A phenylalanine on one of the target's helices sits at the heart of this site, where side chains from two binder helices converge on it. The target is an AsrR family transcriptional regulator from Epsilonproteobacteria, and its partner is a 93-residue minibinder.

Target sequence: MDRLEKLATIAKALSDINRLKVVAFIDRNKEVCVCEVSDTLGFSQPLTSKYLKQLKEAGILRSKKMGKWSIFSLADNQIIQPFIEELREIELPQIKKCSRC

Starting binder: SLLRELIREVARLYIRFAFKYHDKPREEKLRRAREVVEKFKEILREYKDKLSKKEAEMLLDFILVSAIFALMDAGASDEEIERAAREILEVYQ

Folding the sequences together gives this model.
Amino acid sequence: MDRLEKLATIAKALSDINRLKVVAFIDRNKEVCVCEVSDTLGFSQPLTSKYLKQLKEAGILRSKKMGKWSIFSLADNQIIQPFIEELREIELPQIKKCSRC
Amino acid sequence: SLLRELIREVARLYIRFAFKYHDKPREEKLRRAREVVEKFKEILREYKDKLSKKEAEMLLDFILVSAIFALMDAGASDEEIERAAREILEVYQ
């Protein structure tokens, strides 16, 4: 993927307040699973999975398997870093931990 | 550095726009997104010659990305987004 296509993909993924909230949430909590995002931010699990997939496909998140669950964290993406820093100023609910993850 | 502070200011303008206007009618979101893009152009116009060539190109790239973010978030057409990108490049010239 050339540089312009990569930038456009990132722009599309981050042009939504709910996906921005997901990114901010993950930045603060480091490693999270679908249920923690869903329970904490109040999205349905299908919608949460869609957001996480979109952000992963854009290179904003990465995931790893722990048993049957996927654990998500921020990818090493320098383009988005200044946005991450500004997102630290928004208010978010305290994480609702999921012991199964 | 001056470049780091300018990039931070551009990112701040976008994030504040996104969170302040997310629930506003499309017409208002578009108007506010265009205002943010005009602020990006002013930053570029004022500072491009105060940076090294490499730094000015980095500022340009970040401003282009941020303008695309603001306009897409507001629901702008592809035609408007492309026009805004051309205008930003013209300011950089």

All structures and binding effects described here are computed rather than measured. Each design makes one mutation in the template, the best binder so far, and only improvements are carried forward.

## Design 1: R12H

Binder R12, on helix 1, forms a salt bridge with target E86. With R12H, the complex is predicted to hold about as well as before. Histidine rests against E86 and hydrogen-bonds to it, which probably compensates for the lost bridge.

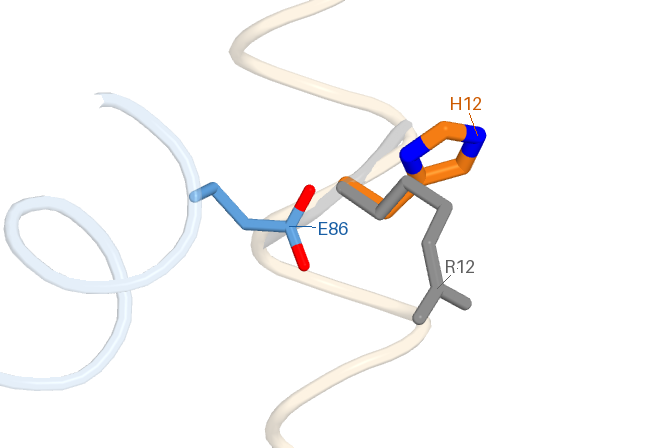
R12H beside target E86, with the old side chain gray, the new one orange and the target blue. Only one of the repeated predictions is pictured each time, with dashes for its possible hydrogen bonds; the description keeps to bonds found in a majority of the models.

## Design 2: F62I

Binder F62, on helix 3, lies against target P82 and the central phenylalanine, F83. The F62I variant is expected to bind far more tightly, and becomes the template. Isoleucine meets target I79 instead, while binder E57, D61 and L64 gain contacts with target R3, L7 and L4, respectively. A smaller hydrophobic side chain may let the whole helix settle better.

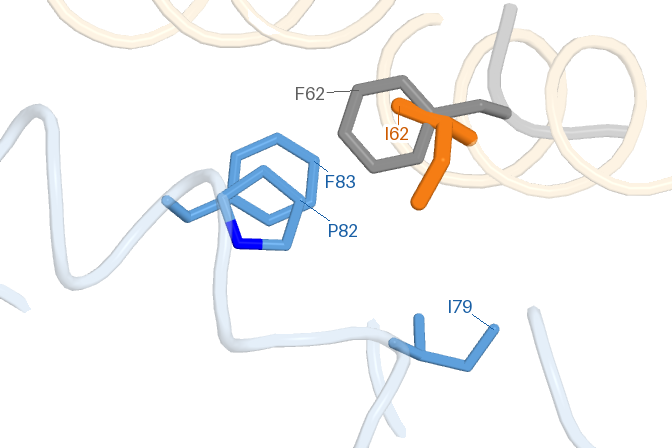
F62I with target I79, P82 and F83.

## Design 3: V65W

Binder V65, a turn further along helix 3, touches target A11, I79 and F83. Swap in tryptophan and predicted binding ends up much weaker. The ring lies against target L4, L7 and A8 instead, and binder I62 loses target I79. It is probably too bulky for valine's space.

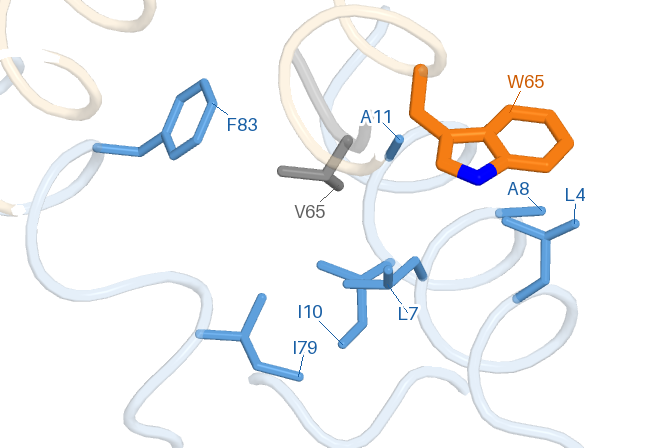
V65W among target L4, L7, A8, I10, A11, I79 and F83.

## Design 4: E57D

Binder E57, on helix 3, shares a backbone hydrogen bond with target R3. After E57D, the modelled complex is about as stable as the template's. The bond persists, and because it involves backbone, side-chain length plausibly matters little.

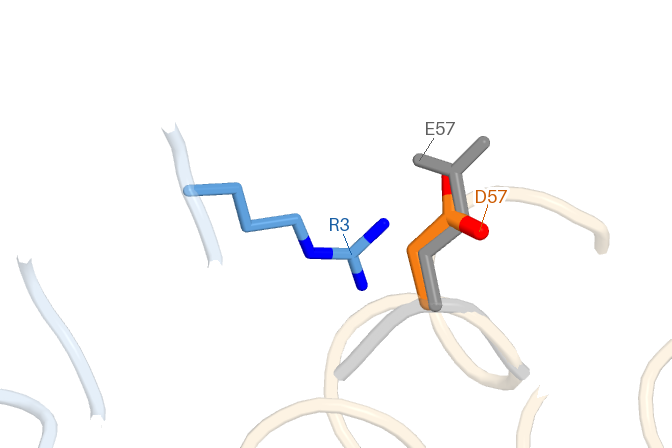
E57D beside target R3.

## Design 5: S66V

Binder S66, a small polar residue on helix 3, contacts target F83. The S66V variant is predicted to bind much less tightly than the template. Valine still touches F83, but binder R12 loses its salt bridge to target E86, and binder E57 and D61 lose contacts with target R3 and L7, respectively. The branched side chain may wedge the surfaces apart.

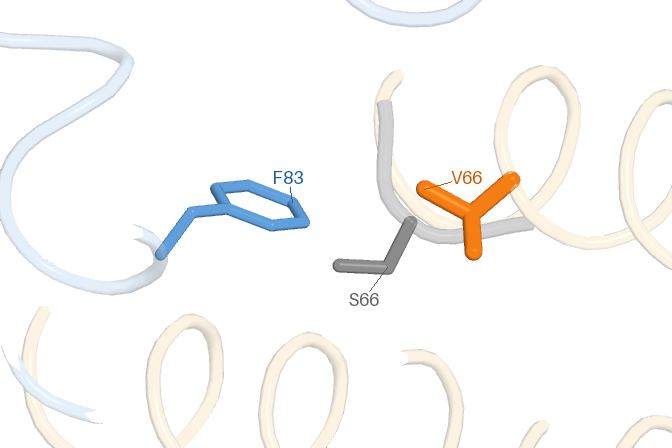
S66V beside target F83.

## Design 6: D61E

Binder D61, on helix 3, makes a salt bridge with target R3 and leans on target L7. Put glutamate there and the computed affinity falls. Both interactions survive, but binder E57 and L64 let go of target R3 and L4, respectively. Accommodating the extra methylene probably shifts this stretch of helix.

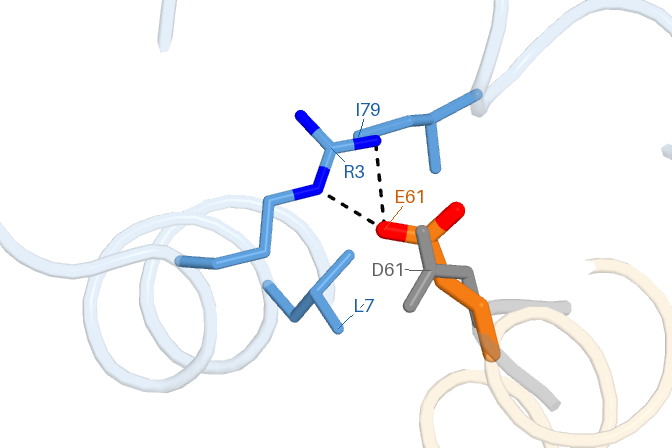
D61E with target R3, L7 and I79.

## Design 7: A85V

Binder A85, on helix 4, sits against target L4. Owing to A85V, the complex is predicted to strengthen, and the mutation joins F62I in the template. Yet valine only grazes L4, and binder L64 loses its own contact with that residue. The contacts do not explain this gain.

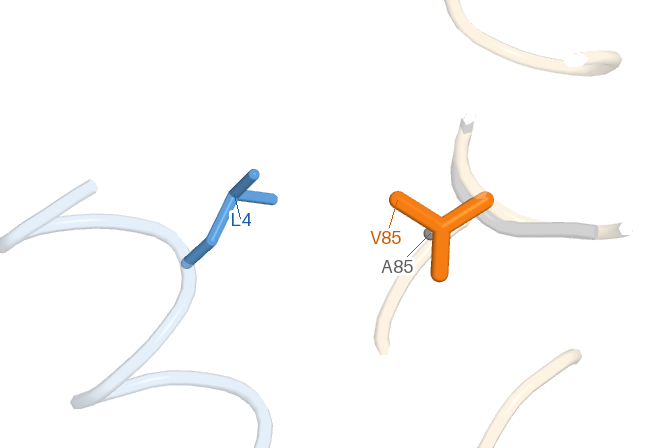
A85V near target L4.

## Design 8: D73A

Binder D73, on helix 3, touches target S15. The D73A variant is expected to bind about as well as the template. Alanine keeps that contact, suggesting that the carboxylate adds little.

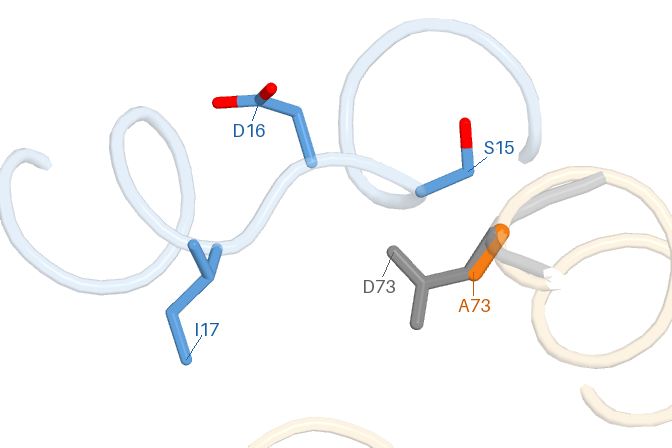
D73A with target S15, D16 and I17.

## Design 9: F19Y

Binder F19, on helix 1, nestles among target I17, L20, K21, L87 and I90. Swap in tyrosine and the prediction is a weaker binder. The ring keeps I17, K21 and I90 but loses both leucines. Its hydroxyl is costly to bury without a partner, which may push it away from this greasy patch.

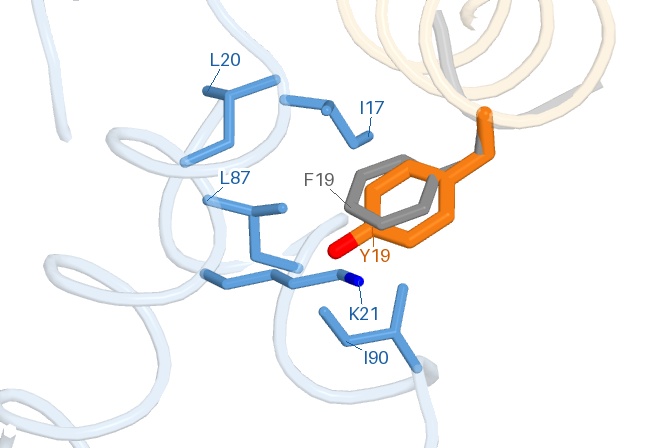
F19Y among target I17, L20, K21, L87 and I90.

## Design 10: A11P

Binder A11, within helix 1, fits against target P82 and F83. With A11P, the modelled complex weakens sharply. Proline retains both contacts, but binder Y14 parts from target L20 and F83. Lacking a backbone amide hydrogen, proline probably distorts the helix that positions Y14.

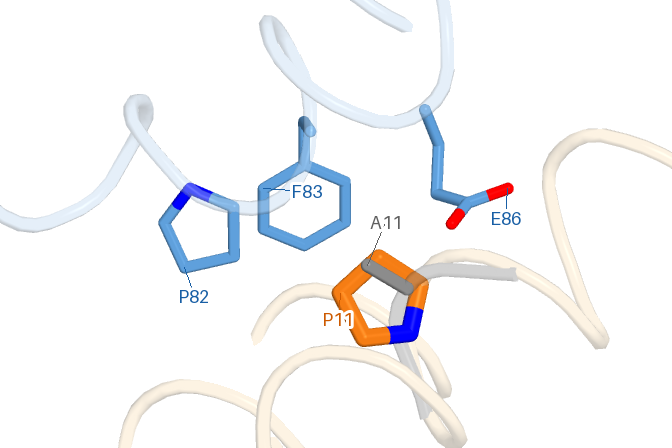
Binder mutation A11P with target P82, F83 and E86.

## Design 11: D61F

The template's D61 still pairs with target R3 and touches target L7. The D61F variant is expected to bind far more weakly. Phenylalanine gives up both partners for target I79. Losing the charge pair likely adds to the cost of a larger side chain, as glutamate's length already seemed unwelcome.

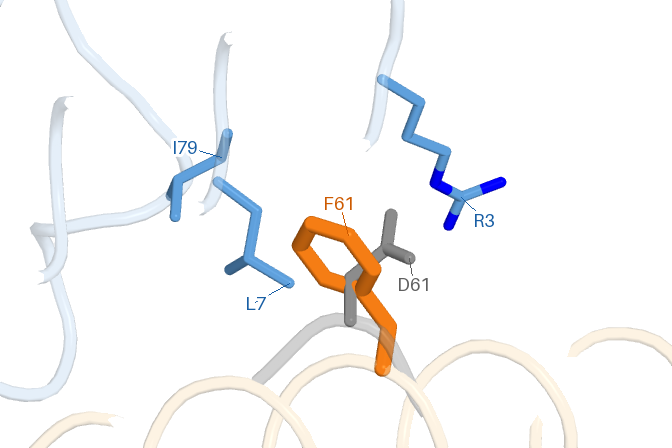
D61F with target R3, L7 and I79.

## Design 12: I62E

Binder I62 now rests on target I79 and F83. Exchange it for glutamate and predicted affinity drops steeply. Glutamate reaches target I79 and P82 but loses F83. The likely penalty is burying a charge among nonpolar residues, so being smaller than phenylalanine is not enough.

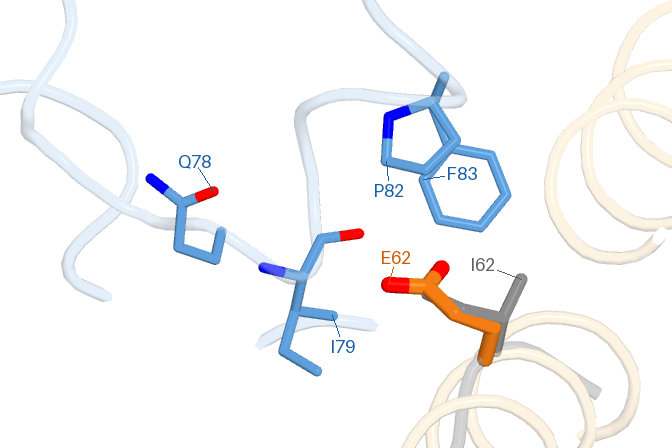
I62E with target Q78, I79, P82 and F83.

## Design 13: F69A

Binder F69, on helix 3, contacts target I10, A11, L14 and F83, and has a backbone hydrogen bond with target S15. Owing to F69A, the computed complex strengthens, and this becomes the template. Alanine touches only target A11 and S15. However, binder R8 gains a salt bridge to target E86, while binder I62 and I68 reach target P82 and A8, respectively. Despite its many contacts, the ring may have kept other residues from seating fully.

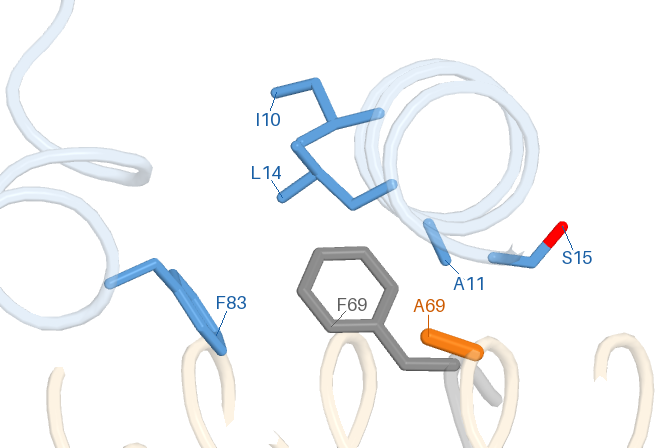
F69A among target I10, A11, L14, S15 and F83.

## Design 14: V65M

Binder V65 now touches target L7, A11 and F83. The V65M variant is predicted to roughly match the template. Methionine trades target L7 for I10 and I79, while binder I62 loses target P82. A flexible chain probably adapts where rigid tryptophan cannot, although F69A may also have made more room.

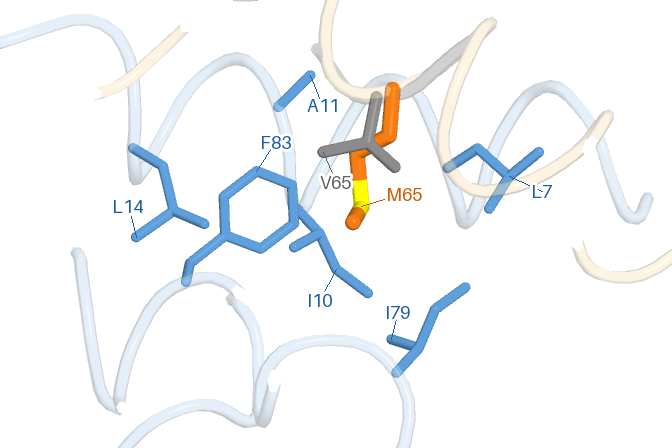
V65M among target L7, I10, A11, L14, I79 and F83.

## Design 15: R8F

Binder R8, on helix 1, forms salt bridges with target E85 and E86. Swap in phenylalanine and modelled binding ends up about the same. The ring lies against target P82 and E85. This packing may offset the lost bridges, which often contribute little when exposed to water.

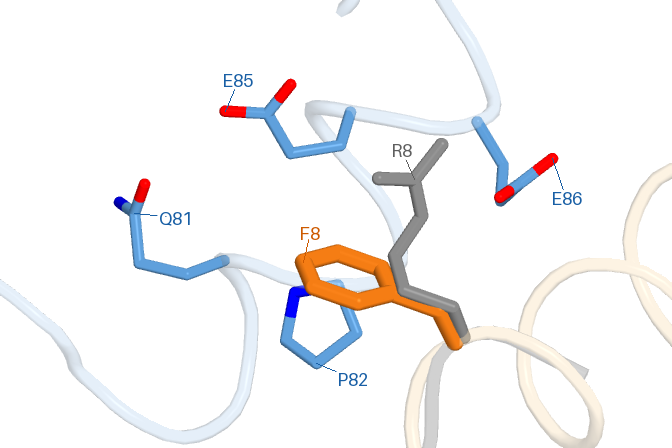
R8F with target Q81, P82, E85 and E86.

## Design 16: D73A alongside F69A

Binder D73 still contacts target S15, now shared with binder A69. With D73A in this setting, the predicted strength of the complex is essentially unchanged. Alanine keeps S15, though binder Y14 loses target L20. The charge again seems dispensable, and the template retains D73.

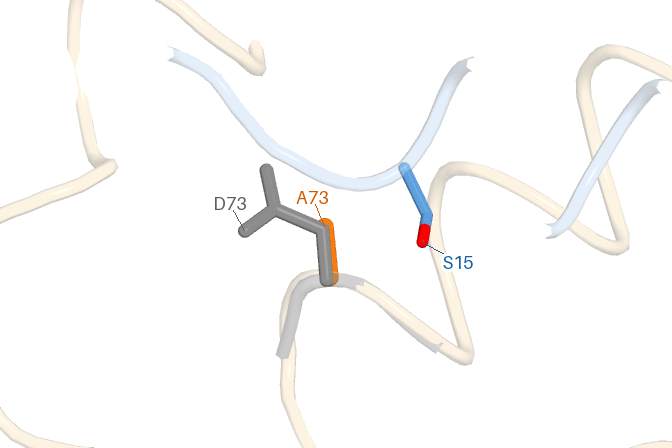
D73A beside target S15.

## What this target wants

The best binder overall is design 13, which carries F62I, F69A and A85V. It is predicted to bind far better than the start, with a confidently modelled interface.

Final binder: SLLRELIREVARLYIRFAFKYHDKPREEKLRRAREVVEKFKEILREYKDKLSKKEAEMLLDIILVSAIAALMDAGASDEEIERAVREILEVYQ

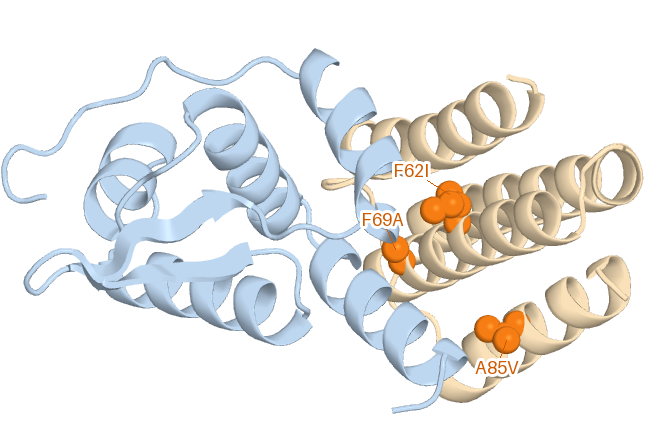
The final complex, with the target pale blue, the binder pale orange, and the side chains from F62I, F69A and A85V as orange spheres.

The predictions favor two binder helices fitted closely around target F83, with salt bridges on the flanks. On helix 1, binder A11, Y14 and I15 cover F83, and position 19 prefers phenylalanine to tyrosine beside target L20 and L87. On helix 3, they favor a short acid at 61 for target R3, a compact hydrophobic residue at 62, valine or methionine at 65, and small residues at 66 and 69. Valine is preferred at binder position 85, for unclear reasons. Binder positions 8, 12, 57 and 73 tolerate the substitutions tried.

The models argue against proline at binder position 11, a longer acid or an aromatic ring at 61, and an acid at 62. They also disfavor excess bulk along helix 3, whether phenylalanine at 62 or 69, tryptophan at 65, or even valine at 66.